Scientist: A tryptophan offers its broad ring from one strand of this site, with a phenylalanine, a methionine and several lysines nearby. The target is an MmcQ/YjbR family DNA-binding protein from Pseudomonadota.

The target sequence is: MSIVDDIKDRANQYADVEQGQSCSQTSFKTNKKAFLFIGEQGGRHKAMFKLSASKAEAIELAKAEPKNYQAGSGAWVTARFSDEEPMPTKRWQIWLEESYSLSAKK

The starting minibinder, 82 residues long, is: RKLSKEEVEDAKDVVLGFLIDFRDEIRELKGRSVESVIAEMLKKPEFKKNYEKALKTVAKDYGISEEEARKVLEDYFRDVLQ

Predicted starting complex, target first:
């Protein structure tokens, strides 16, 4: 099972989740707000997460690993990875939980 | 009507979804004005199609004019180009 399947499976386990399509990416929403976009680009997996508390970590990762992480002024950050060089499990679990929690708030 | 700050942020997430495949191309134009970047991207038919869908969707979902929705799209570009 690929890391992309693991992330999608976890996203679907949250309450009130709607899966959809945004261009070539799979979207996951709760409370009509997206919390994950995930798919393929340029031969690698790409996932986008909405962050607040973890945004500072993402900014530092974007400086240290600019080919793997992109972070700007907005809340959404991008991770690019592969099955051979995956996102650390703890990192994507924490980022996904944070992103879901931000969109699940009313 | 006018969107609250929270509604603007939510609407920008909708815009993100429509334009997500073009985000890298937009970022390659860093250093140019938002208006110039949008004009350049609108020359691409696939982008134009998704841009117009985003505009109409935001206007419909938030009950605002297309003029007000365009400001949301500009704000999205401002975020991406930073």
């Amino acid at each position: 099972m690929s890391i992309v399947d693991d992330i999608k499976d976890r996203a679907n386990q949250y309450a009130d989740v709607e899966q959809g399509q945004s261009c070539s990416q799979t979207s996951f929403k709760t409370n009509k707000k997206a919390f994950l976009f995930i798919g393929e680009q340029g031969g690698r997996h790409k996932a986008m997460f909405k962050l607040s508390a973890s945004k500072a970590e993402a900014i530092e990762l974007a400086k240290a690993e600019p080919k793997n992480y992109q972070a700007g002024s907005g809340a959404w950050v991008t991770a690019r990875f592969s099955d051979e060089e995956p996102m650390p499990t703890k990192r994507w679990q924490i980022w996904l939980e944070e992103s879901y929690s931000l969109s699940a708030k009313k | 009507r006018k969107l609250s700050k929270e509604e603007v942020e939510d609407a920008k997430d909708v815009v993100l979804g429509f334009l997500i495949d073009f985000r890298d191309e937009i970022r390659e134009l860093k250093g140019r004005s938002v208006e110039s970047v949008i004009a350049e991207m609108l020359k691409k038919p696939e982008f134009k199609k998704n841009y117009e869908k985003a505009l109409k969707t935001v206007a419909k979902d938030y009950g605002i004019s297309e003029e007000e929705a365009r400001k949301v799209l500009e704000d999205y570009f401002r975020d991406v180009l930073q």

How do they meet?

Colleague: Mainly through the binder's first helix. Its L16 rests on target W76 and F37, its I20 on a patch including F37 and M48, and its D10, D13 and D24 pair with target K33, K50 and R80 respectively. Every structure here, and every gain, loss or lack of change in binding, is computed rather than measured.

Scientist: What comes of I to P at position 20 and R to Y at position 23, in that helix?

Colleague: The design is predicted to bind much more weakly than the start, which is our reference. Both original side chains lie against target M48, and the replacements cannot be placed reliably. Proline lacks the amide hydrogen a helix uses, but its effect cannot be separated from the tyrosine's.

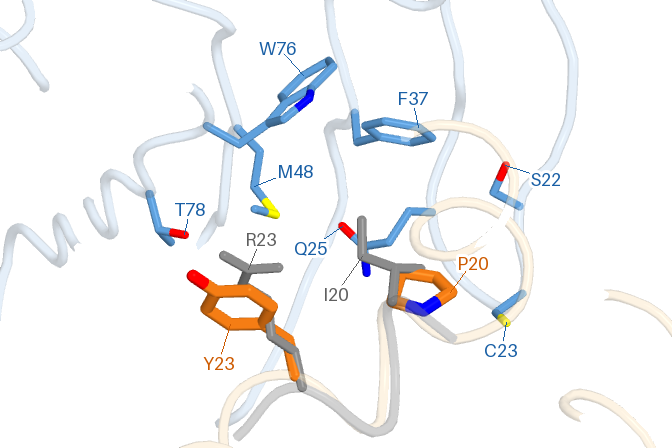
I to P at position 20 and R to Y at position 23 are overlaid on the reference pose, with old side chains gray, new ones orange and target residues, including F37 and M48, blue. These views use one predicted model apiece and draw its polar contacts as dashes; only those that persist from model to model count as bonds in the text.

Scientist: How about E to D at position 6, L to H at position 16 and D to E at position 21?

Colleague: Predicted binding is far weaker, with no dependable arrangement. In the reference, binder L16 covers aromatic rings and D21 hydrogen-bonds to target S24. A polar histidine or a longer acid could disturb these contacts.

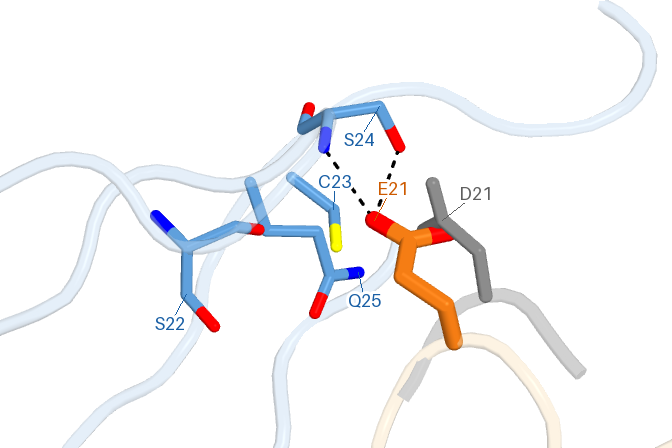
D to E at position 21 appears beside target C23, S24 and Q25.

Scientist: And E to Q at position 6, with Q to K at position 82 in the binder's tail?

Colleague: This is expected to bind much more weakly. Binder Q82 lies against target S73, whereas lysine only grazes it. Binder D24 gains bonds to target Q41 and K46, but I20 loses its packing against target S22 and C23. The contacts do not show why peripheral substitutions cost so much.

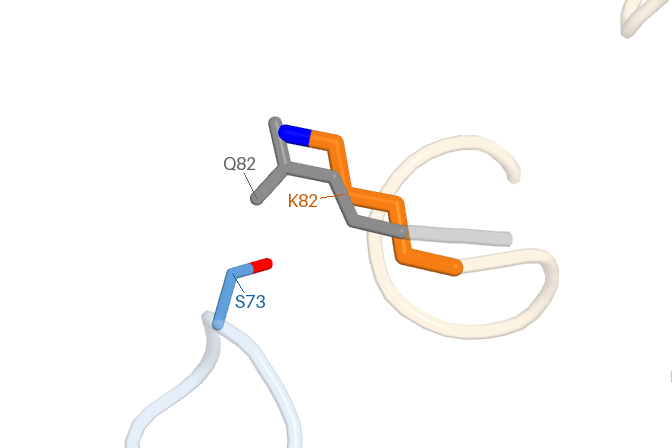
Q to K at position 82 is shown with target S73.

Scientist: What about G to A at position 17 and I to K at position 20?

Colleague: Much weaker binding is predicted, and the complex is too uncertain to read. Lysine brings a charge where isoleucine covers target F37 and M48, which may be costly, though alanine also adds bulk near F37.

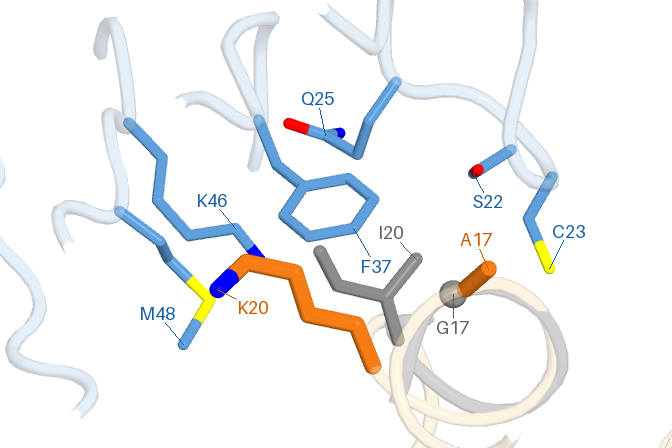
I to K at position 20 and G to A at position 17 are overlaid on the reference pose near target C23, F37 and M48.

Scientist: Suppose we take F to L at position 18, D to N at position 21 and D to E at position 24.

Colleague: That design is predicted to bind far more weakly, and it has no trustworthy placement. Asparagine removes the charge facing target S24, while glutamate lengthens the acid paired with target R80. Binder F18 only brushes target C23, but any of these substitutions could contribute.

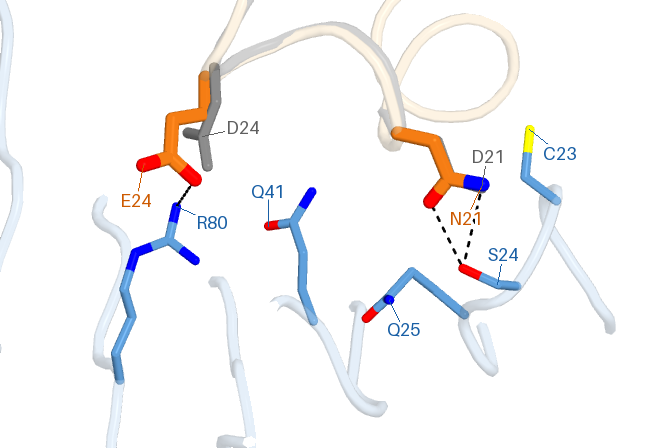
D to N at position 21 and D to E at position 24 appear with target S24, Q41 and R80.

Scientist: How do L to I at position 16, D to S at position 21 and D to E at position 24 fare?

Colleague: Computed binding is much weaker, leaving the new contacts unclear. Isoleucine branches closer to the backbone than leucine and may fit target F37 and W76 less well. Serine may be too short to replace aspartate's bonds to target S24.

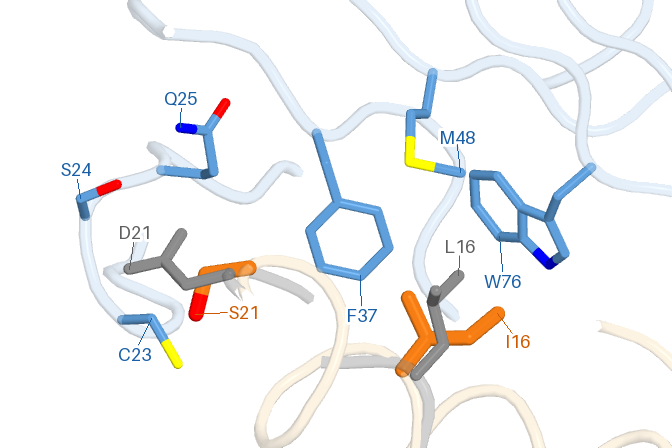
D to S at position 21 and L to I at position 16 are overlaid on the reference pose by target S24, F37 and W76.

Scientist: And D to E at position 13 with I to V at position 20?

Colleague: The pair is predicted to bind much more weakly, without a reliable structure. Both substitutions keep the chemistry and alter the size. Glutamate might overshoot target K50 and W76, and valine might cover less of the patch around target F37.

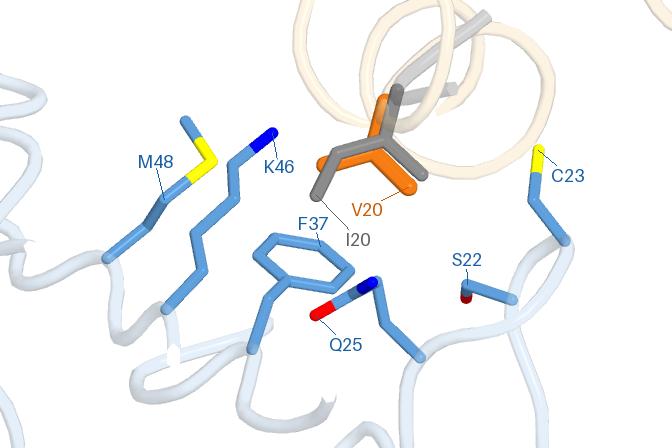
I to V at position 20 is drawn with target Q25, F37 and M48.

Scientist: What follows from L to K at position 16 and D to T at position 21?

Colleague: Far weaker binding is expected, and no convincing complex emerges. Plausibly, lysine is a poor replacement for leucine against target F37 and W76, or threonine cannot reproduce the hydrogen bonds to target S24.

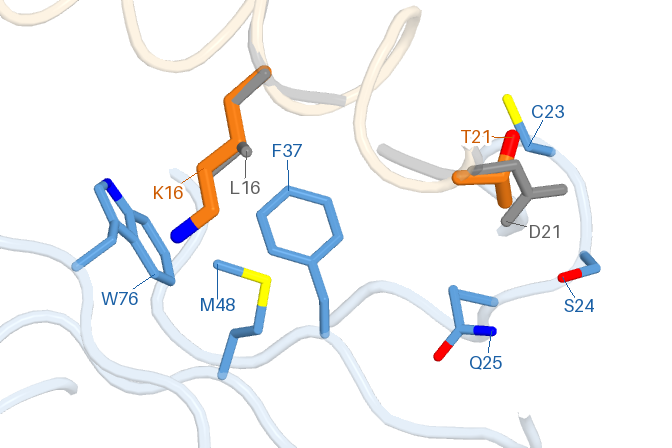
D to T at position 21 and L to K at position 16 are overlaid on the reference pose near target S24, F37 and W76.

Scientist: What about G to E at position 17, I to P at position 20 and R to Y at position 23?

Colleague: This design is predicted to bind much more tightly, and it becomes the reference. Where glycine hardly reaches the target, binder E17 forms a salt bridge with K29, lies against F37 and bonds through its backbone to S22. Binder P20 keeps most of isoleucine's packing, gives up target M48 and accepts a backbone hydrogen bond from target K46. Binder Y23 still covers M48 and adds bonds to the target backbone at G72 and W76.

The same proline and tyrosine fare badly with glycine at position 17, so glutamate makes the difference in this combination, perhaps by anchoring the helix. Whether it would help alone is unknown.

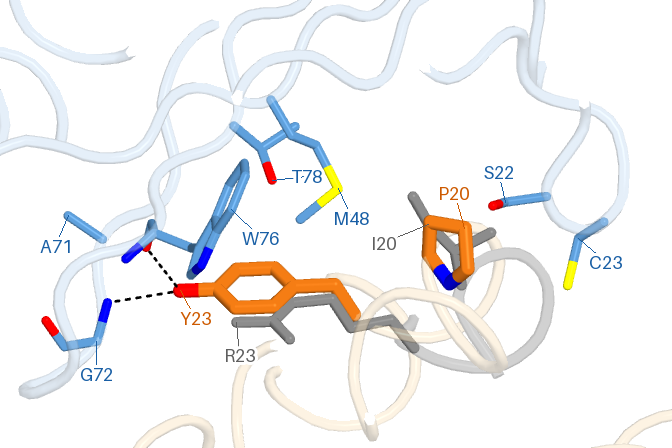
I to P at position 20 and R to Y at position 23 appear among target S22, M48, G72 and W76.

Scientist: From that reference, what do L to V at position 16, D to Q at position 21 and D to E at position 24 do?

Colleague: They make predicted binding much weaker. Valine loses leucine's contact with target M48, glutamine drops the hydrogen bonds to target S24 and Q25, and glutamate keeps target R80 but leaves Q70 and T78. Binder P20 also loses packing, suggesting that the helix sits less snugly.

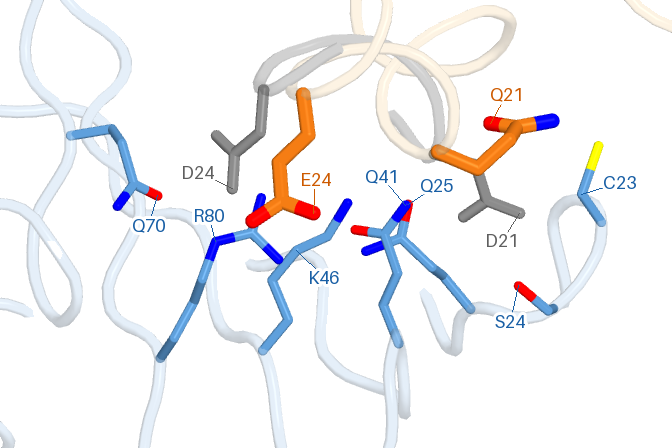
D to Q at position 21 and D to E at position 24 are shown with target S24, Q70 and R80.

Scientist: And L to V at position 16 with F to V at position 18?

Colleague: The design is modelled as binding far more weakly. Binder V16 falls short of target M48, and D24 loses target Q70 and T78, while position 18 stays marginal. Shorter reach and valine's low preference for helices are both possible causes.

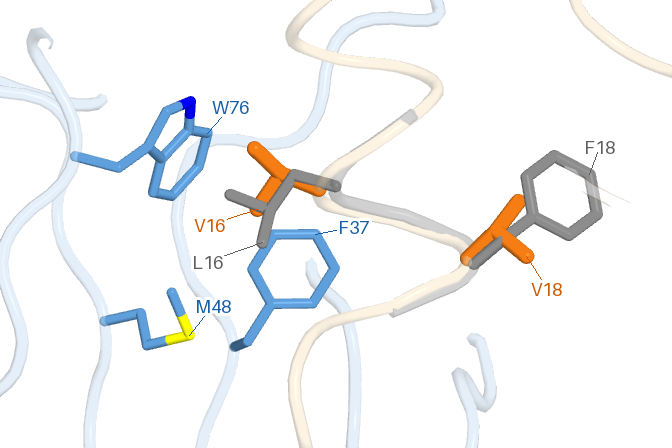
L to V at position 16 and F to V at position 18 appear with target F37, M48 and W76.

Scientist: What about V to L at position 8, in the first helix, and D to R at position 61, in the third?

Colleague: Tighter binding is predicted, and both substitutions carry forward into the new reference. Neither position has a lasting contact with the target before or after, so contacts do not explain the gain. An effect on the binder's own fold is possible.

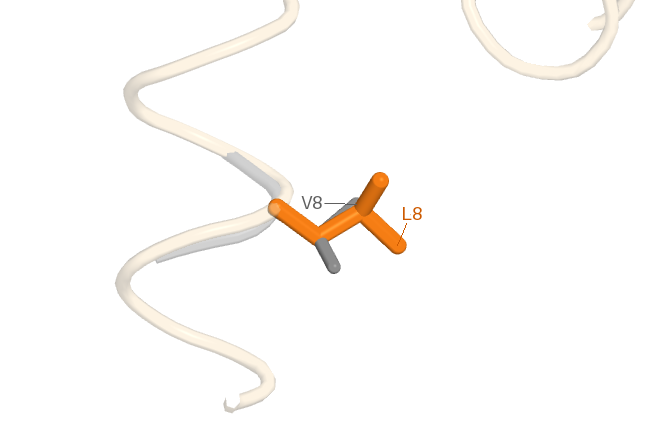
V to L at position 8 is shown with no target residue close enough to draw.

Scientist: How about D to E at position 10, D to E at position 13 and F to Y at position 18?

Colleague: That is predicted to bind much more weakly. Binder E10 loses the salt bridge to target K33, although E13 keeps its bonds to K50 and W76, and Y18 stays peripheral. Binder L16 also leaves target M48, and Y23 loses target Q70 and G72. The longer acids may shift the helix.

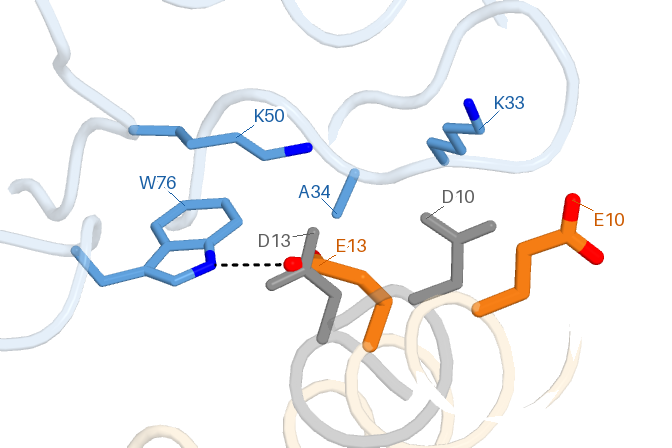
D to E at position 13 and D to E at position 10 appear beside target K33, K50 and W76.

Scientist: What happens with P to K at position 20, Y to R at position 23 and R to A at position 27?

Colleague: Expected binding is far weaker. Lysine does find contacts, including hydrogen bonds to target S22. However, arginine loses tyrosine's bonds to the target backbone, alanine loses the bond to target Q70, and binder D21 loosens against target C23 and S24. These losses probably outweigh what lysine adds.

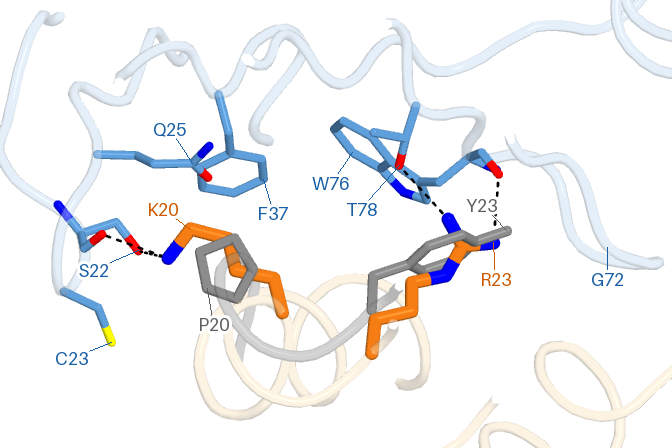
P to K at position 20 and Y to R at position 23 are drawn with target S22, F37, G72 and W76.

Scientist: And L to H at position 16 with D to E at position 24?

Colleague: The prediction is for weaker binding. Histidine retains leucine's partners, and glutamate keeps aspartate's while adding a salt bridge to target K46. Binder R27 loses its bond to target Q70, but otherwise the contacts explain little. Histidine may be too polar for this hydrophobic patch.

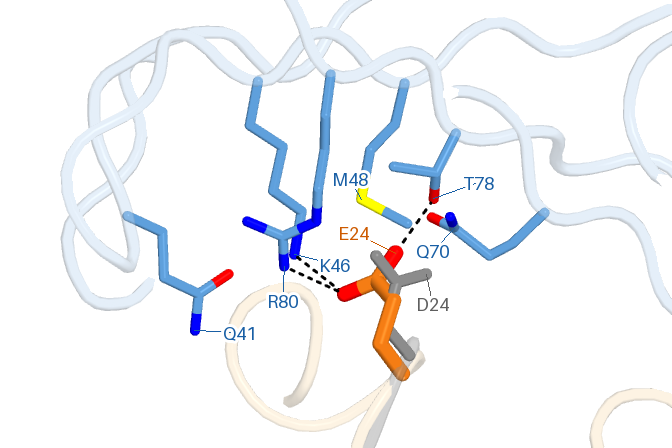
D to E at position 24 appears among target K46, Q70, T78 and R80.

Scientist: What of D to N at position 13 and D to S at position 24?

Colleague: This design is predicted to bind more weakly. Asparagine still hydrogen-bonds to target W76, and serine bonds to target Q70 and R80, but the salt bridges to K50 and R80 disappear. Neutral hydrogen bonds seem not to replace the charges fully.

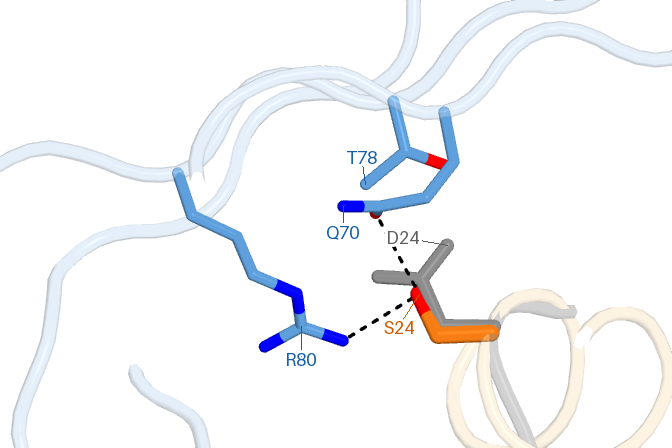
D to S at position 24 is shown with target Q70, T78 and R80.

Scientist: And L to H at position 16 with D to E at position 21?

Colleague: Modelled binding is much weaker. Both new side chains keep the old partners, but binder P20 loses its packing on target S22, C23 and Q25. Since the same histidine costs less when paired with glutamate at position 24, extra length may be harder to accommodate at position 21.

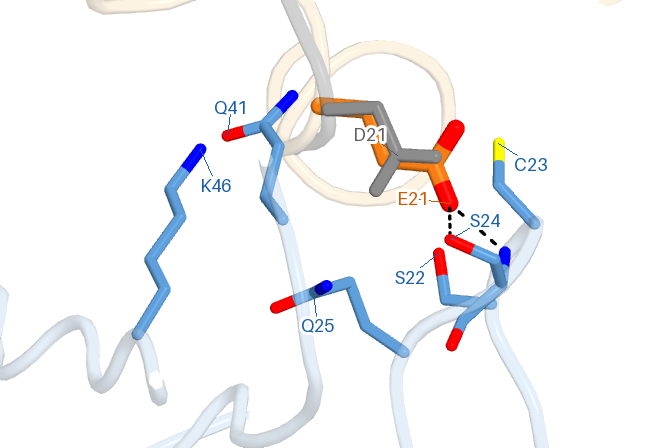
D to E at position 21 appears with target S22, C23, S24 and Q25.

Scientist: Which design comes out best overall?

Colleague: The one with V to L at position 8, G to E at position 17, I to P at position 20, R to Y at position 23 and D to R at position 61. It is predicted to bind much more tightly than the start, with a confidently modelled interface.

Its sequence is: RKLSKEELEDAKDVVLEFLPDFYDEIRELKGRSVESVIAEMLKKPEFKKNYEKALKTVAKRYGISEEEARKVLEDYFRDVLQ

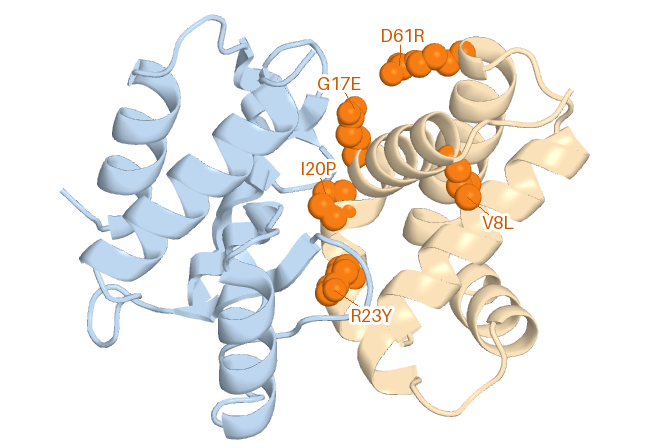
The whole final complex shows the target in pale blue and the binder in pale orange, with side chains that differ from the start as orange spheres.

Scientist: So what does this target want from a binder?

Colleague: The predictions favor a helix with a hydrophobic centre surrounded by acids. At the centre, binder L16 covers target F37, M48 and W76, while P20 lies against target S22, C23, Q25 and F37. Binder Y23 reaches the target backbone at G72 and W76. That proline and tyrosine are favored only alongside binder E17, which pairs with target K29.

Around them, the predictions favor short aspartates: position 10 for target K33, 13 for K50 and W76, 21 for S24, and 24 for T78 and R80. They disfavor designs that lengthen or neutralize these acids, put polar or beta-branched residues at position 16, or put lysine at position 20. Because those substitutions come in combinations, the case against any single one remains an inference.